Our target is lymphocyte antigen 86, with the sequence MKIFMTPLVALVLLCPSCSSKWTTHTACKDDKLELLYQSCDPLQDFGFSVDHCNNPLSENVNIRFGIILRYDINELFLDINLFSMQKSIFSFSYPVCEVDFPKFSFCGRKKGEKIYYAGKIHNPSFPIGKGEYHILLRLHNENNFTITCANITVISY

Our starting nanobody, numbered sequentially like the target, is DVQLVESGGGVVQPGGSLRLSCVASGYTSGINFMGWYRQAPGKEREKVAHIVGSFFTDYADSAKGRFTISRDESKNTVYLQMNSLRPEDTAAYYCRALRFGGSVDYWGQGTLVTVSS

The two are predicted to dock like this:
Amino acid sequence: MKIFMTPLVALVLLCPSCSSKWTTHTACKDDKLELLYQSCDPLQDFGFSVDHCNNPLSENVNIRFGIILRYDINELFLDINLFSMQKSIFSFSYPVCEVDFPKFSFCGRKKGEKIYYAGKIHNPSFPIGKGEYHILLRLHNENNFTITCANITVISY
Amino acid sequence: DVQLVESGGGVVQPGGSLRLSCVASGYTSGINFMGWYRQAPGKEREKVAHIVGSFFTDYADSAKGRFTISRDESKNTVYLQMNSLRPEDTAAYYCRALRFGGSVDYWGQGTLVTVSS
């Protein structure tokens, strides 16, 4: 019976909000466009990158990301919420994994697995006007459990 | 909640054209993703095209250059213009909608397209 809880350890257990926010990372940066991301997942930071930050972005954009699954993903949905001046101006959901139509090799994987994707996504290639844009991304499964979450900042020069 | 009703299917000869319509009714707030899917007998359902809002479109490779998806938000209607039809386009065509933040897909009952001589 040699378990010691110091006052500092006890204080940390009583103050969950003492945890640091995750670091803001650069997904890609060019002279005219910079993409930053920050995990809003309280349990993980994660990797995300975009190969080229041209403005406009190419019709096929190469991305890489890696996350750990907290829940099974028999289905997977991406919620996209675009903000301007802290006000939501457009939102939609995209079906990433479907039971009848598994688009990606990571679809159907189980809780505890690490998934990695490196490949192209389709992008409508039009110029991004000068300014700073904020996008909240949320991945969730068929039971509406959050898999992970990201705050995206897009800076167009 | 939301009901999707497709129309415009039928029998056409190879090289012909059809225009499918899908009318959404009921509580449509938050529905910005809509799409067309198809299922041929004995095959898995596959995406044909989708549209976000009235402006972001994406197409399956089999549809590129021949099919055009569009949406009239004032009529809550999404369209699929199908040109240069081939026998392999024969399938039941389904409309789909997805509400922001939801895990429930909305599907229409389908409309049959037959391309044959």
């Amino acid at each position: 019976m040699k378990i010691f809880m110091t006052p500092l350890v006890a204080l940390v257990l009583l103050c969950p909000s003492c945890s640091s926010k995750w670091t803001t990372h650069t997904a890609c940066k060019d002279d005219k466009l910079e993409l930053l991301y920050q995990s809003c997942d309280p349990l993980q930071d994660f990797g995300f990158s975009v190969d080229h930050c041209n403005n406009p972005l190419s019709e096929n954009v190469n991305i890489r990301f890696g996350i750990i699954l907290r829940y099974d993903i028999n289905e997977l949905f991406l919620d996209i919420n675009l903000f301007s001046m802290q006000k939501s101006i457009f939102s939609f959901s995209y079906p990433v994994c479907e039971v009848d139509f598994p688009k990606f090799s990571f679809c159907g994987r189980k809780k505890g697995e690490k998934i990695y994707y490196a490949g192209k996504i389709h992008n409508p290639s039009f110029p991004i006007g000068k300014g700073e844009y904020h996008i909240l991304l949320r991945l969730h499964n068929e039971n509406n459990f959050t898999i992970t979450c990201a705050n995206i900042t897009v800076i167009s020069y | 909640d939301v009901q999707l009703v497709e129309s415009g299917g039928g029998v056409v000869q190879p090289g012909g054209s059809l225009r499918l319509s899908c009318v959404a009714s009921g509580y449509t707030s938050g529905i910005n993703f809509m799409g067309w899917y198809r299922q041929a007998p004995g095959k898995e359902r596959e995406k044909v095209a989708h549209i976000v809002g009235s402006f972001f479109t994406d197409y399956a490779d089999s549809a590129k250059g021949r099919f055009t998806i569009s949406r009239d938000e004032s009529k809550n209607t999404v369209y699929l213009q199908m040109n240069s039809l081939r026998p392999e386009d024969t399938a039941a065509y389904y409309c789909r909608a997805l509400r922001f933040g939801g895990s429930v897909d909305y599907w229409g009952q389908g409309t049959l397209v037959t391309v044959s001589s």

Every structure and outcome we will see is a model's prediction, unverified by experiment.

We begin by changing the binder with N32F+F55R+S103R. What follows for predicted binding is severe impairment. Originally, N32 hydrogen-bonds to the backbone of target S91, F55 rests on target F90, and S103 fits against target F77 and E142. Afterward, the model cannot place the binder reliably, and we cannot single out a cause.

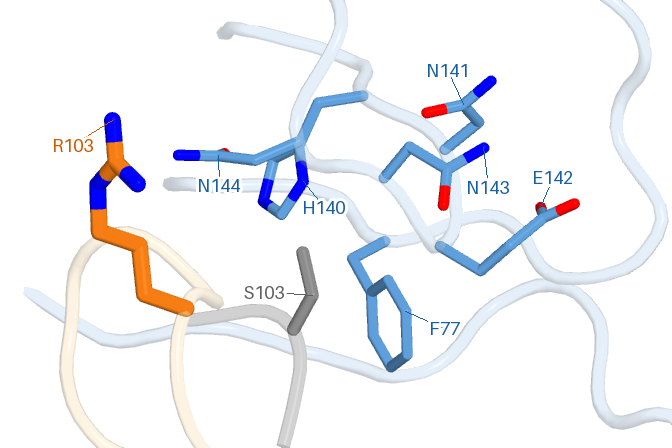
S103R near target F77, H140 and E142, with the old side chain gray, the new one orange and target residues blue. The close-ups each come from a single predicted structure, whose polar contacts are dashed; only those that persist from model to model count as bonds in the text.

The model suggests that G101V, in CDR3, greatly loosens binding. The glycine's backbone hydrogen-bonds to target D79 and S93; with valine, no dependable complex emerges. Probably the loop lies too close to the target here to accommodate a branched side chain.

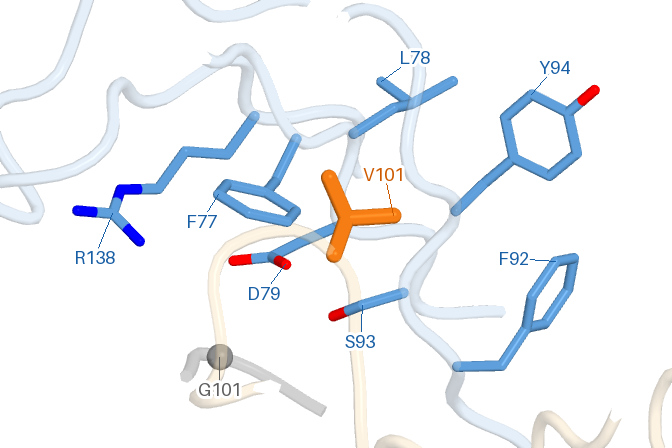
G101V laid onto the earlier pose, near target D79, S93 and R138.

The binder with R99H should bind less avidly than the best design so far, still our starting one. Arginine and histidine both merely graze target S93, so the contacts don't explain this.

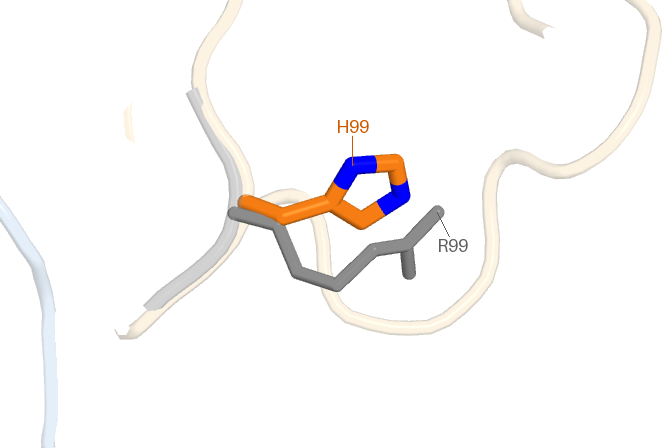
R99H, with no target residue close enough to draw.

Next comes V104S, and the predicted result is enhanced binding. Neither side chain steadily touches the target. Elsewhere, binder F100 gains packing on target I80, while binder D58, G101 and S103 lose contacts with target H122, S93 and E142, respectively. The benefit may be indirect, through the shape of CDR3. We carry V104S forward.

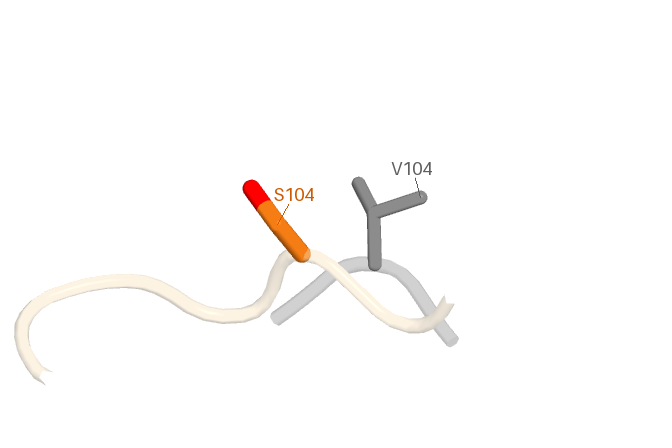
V104S, with no target residue close enough to draw.

The modeled complex suggests that R96M sharply weakens binding relative to this new best design. Binder R96 lies against target P95 and forms a salt bridge with target E98. Methionine is long but uncharged, and the binder's placement becomes uncertain, so that charge pair probably matters.

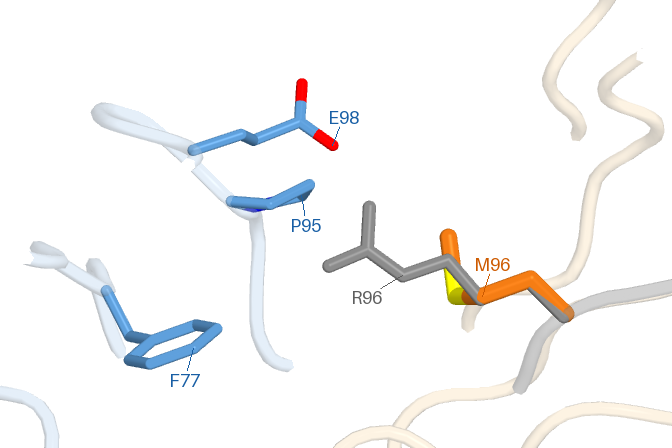
R96M laid onto the earlier pose, near target F77, P95 and E98.

With G53P+G101Y+S103L, the binder should bind far less avidly. Binder G53 and S103 make only glancing contacts beforehand, while G101 bonds to target D79. No credible arrangement survives. Replacing G101 could be enough, as valine showed, but the substitutions are not separated here.

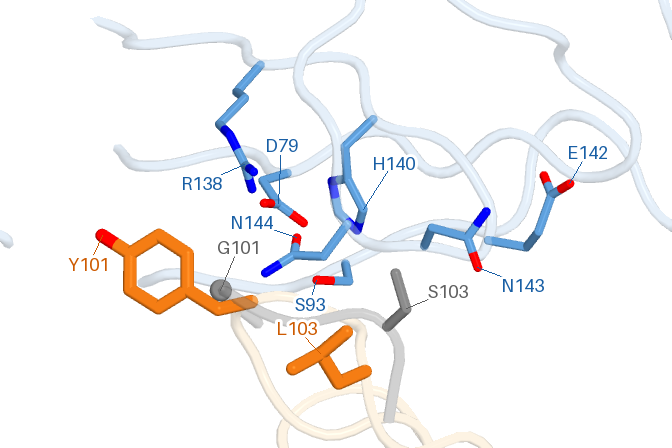
S103L and G101Y near target D79, S93, R138 and H140.

Now we apply F56M+D58H+G101L, and predicted binding suffers badly. In CDR2, F56 had rested on target P124 and F126, with D58 brushing target H122. The model now finds no convincing fit. Again a side chain at binder position 101 is a suspect, though the CDR2 substitutions may contribute.

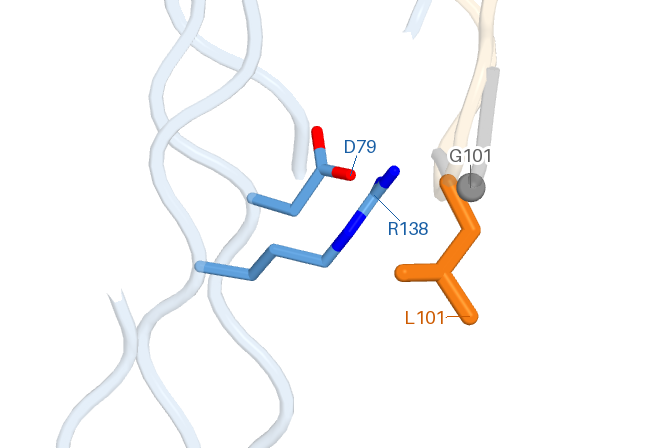
G101L near target D79 and R138.

Modeling suggests that F33V+D58Q+F100M loosens binding considerably. Binder F33, in CDR1, covers target Y94 and P95, while F100 spans target D79, I80, N81, S91 and F92. This candidate has no reliable docking position. Removing both rings plausibly costs much packing, but we cannot apportion blame.

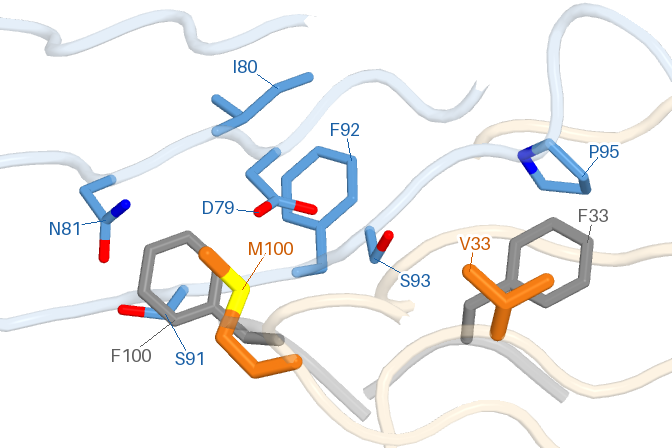
F100M and F33V near target D79, N81, F92 and P95.

The candidate with F56L+R96Y+F100T should bind much less avidly than the best design so far. It replaces the binder's rings at 56 and 100 and the charge that pairs with target E98, and yields no trustworthy complex. Losing the arginine might suffice, given R96M.

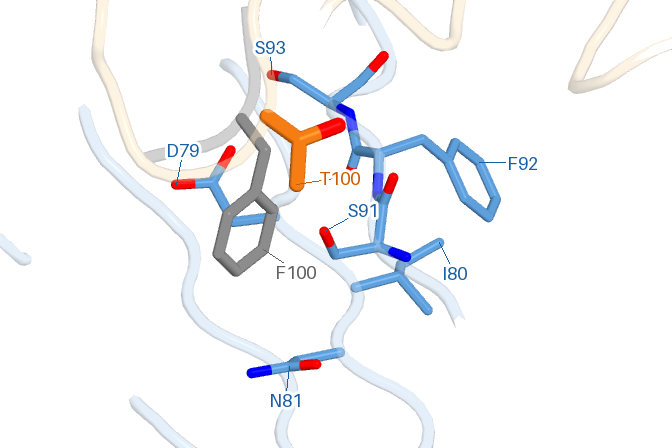
F100T laid onto the earlier pose, near target D79, N81 and F92.

We turn to F56W, and the predicted consequence is stronger binding. Phenylalanine touched target P124 and F126. Tryptophan keeps P124, reaches target F92 and H122, and hydrogen-bonds to H122. Binder F55 and D58 also gain packing on target F90 and H122, although binder Y37 leaves target F101. A larger ring with a hydrogen-bond donor seems to suit this partly aromatic, partly polar patch. We keep it alongside V104S.

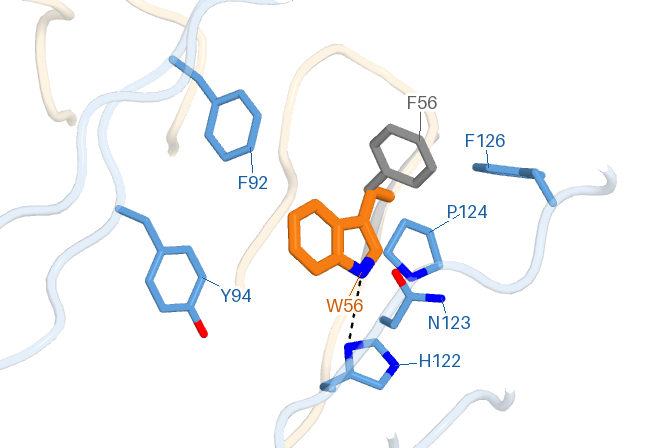
F56W near target F92, H122, P124 and F126.

The model suggests that G53L+L98F+G102A greatly loosens binding. Binder L98 nestles among target F77, S93, Y94 and P95, while both glycines only skim the target. With all three enlarged, the binder cannot be placed with confidence. Crowding is plausible, but this candidate cannot tell us where.

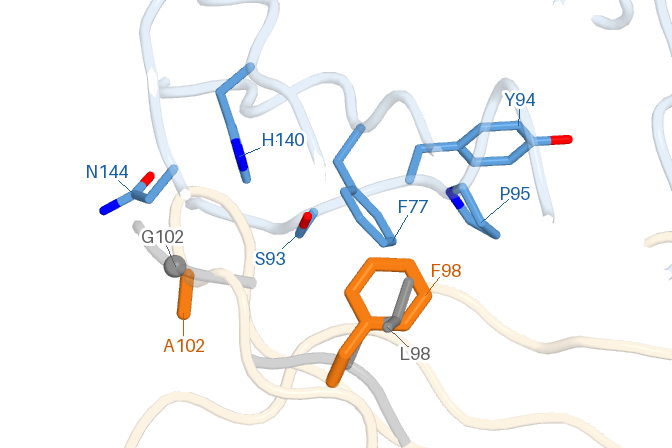
L98F and G102A laid onto the earlier pose, near target F77, Y94, P95 and H140.

With L98F alone, the binder should bind far less avidly than the best design so far. Again there is no dependable complex, so this substitution could account for the previous result. The space around target F77 and Y94 apparently fits leucine but not a larger, rigid ring.

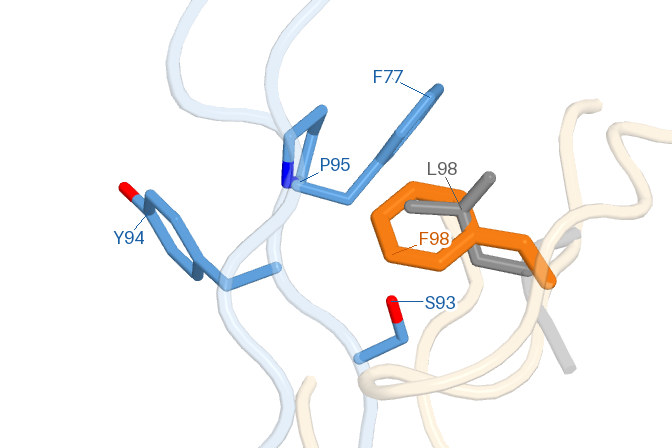
L98F laid onto the earlier pose, near target F77, S93, Y94 and P95.

Now the binder receives F100Y+G102S+D105S, and what follows is enhanced predicted binding. Tyrosine keeps phenylalanine's contacts, S102 touches the target only lightly, and S105 removes a negative charge close to target E75. Elsewhere, binder D58 hydrogen-bonds to target H122, G101 regains its bond to target S93, and S103 packs against target F77. Relieving repulsion may help, but no substitution is isolated. All three go forward.

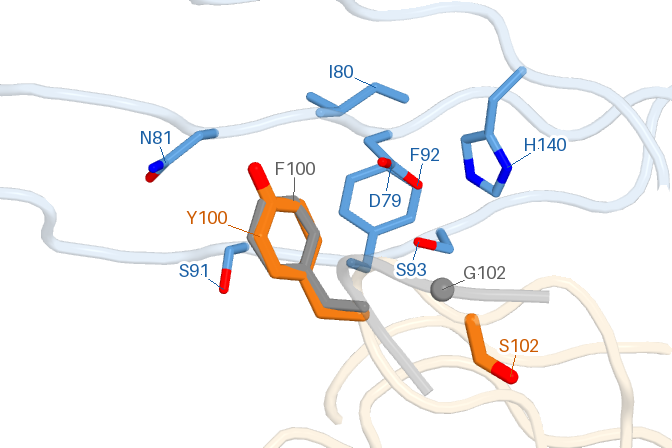
F100Y and G102S near target D79, N81, F92 and H140.

The modeled complex suggests that Y100K loosens binding against that updated design. Lysine still touches target S91 and F92, and hydrogen-bonds to S91, but gives up packing on target D79, I80 and N81. The bonds from binder G101 to D79 and binder D58 to target H122 also disappear. A flat ring seems to cover these strands better than a flexible, charged chain.

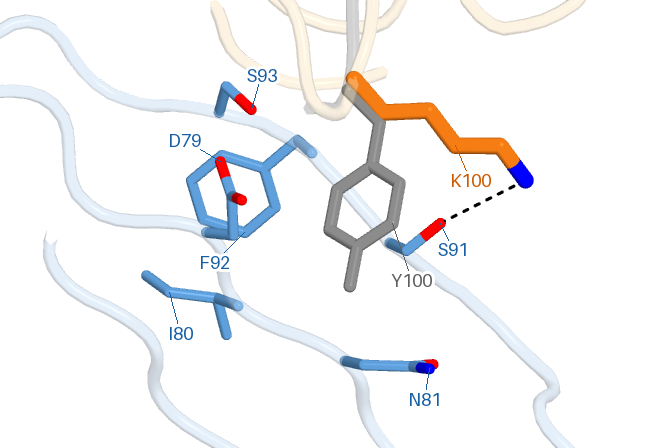
Y100K near target D79, N81, S91 and F92.

The binder with V52M+T57S+Y100W should bind much less avidly. At binder position 52, methionine trades target F90 for Y94 while keeping F92, and S57 loses a faint touch on target H122. Tryptophan adds hydrogen bonds to target I80 and S93 but no longer packs on I80 or N81. Binder N32 also leaves F90, and G101 loses its bond to S93. New contacts, including binder Y37 with target E98, apparently fail to compensate, and no single substitution can be blamed.

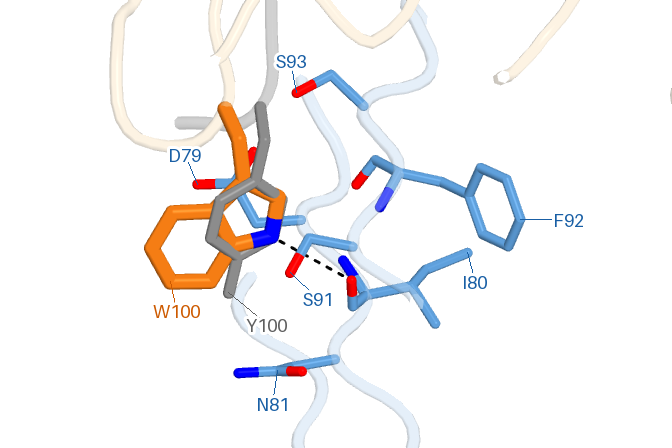
Y100W near target D79, I80, S91, F92 and S93.

The best design overall therefore carries F56W+F100Y+G102S+V104S+D105S. It has a confidently modeled interface and is predicted to bind far better than the start. Its sequence is DVQLVESGGGVVQPGGSLRLSCVASGYTSGINFMGWYRQAPGKEREKVAHIVGSFWTDYADSAKGRFTISRDESKNTVYLQMNSLRPEDTAAYYCRALRYGSSSSYWGQGTLVTVSS

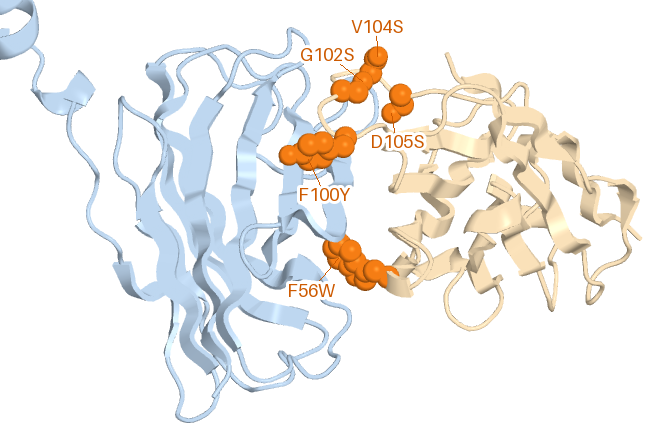
The final complex, with the target pale blue, the binder pale orange and side chains that differ from the start as orange spheres.

So what does this target want? The predictions favor a binder that covers the strand from target F90 to P95, here using binder N32, F33, H50, V52 and F55. They favor tryptophan at binder position 56, packing against and bonding to target H122.

In CDR3, they favor arginine at 96 to pair with target E98, leucine at 98 beside target F77 and Y94, and tyrosine or phenylalanine at 100 across target D79 to N81, S91 and F92. Position 101 does best as glycine, its backbone bonded to target D79 and S93. Serine is favored at 104, for unclear reasons, and serines at 102 and 105 have support only as part of a combination.

The predictions argue against adding bulk at binder 98 or 101, removing the charge at 96, or placing histidine at 99 or lysine at 100. More tentatively, they discourage a negative charge near target E75.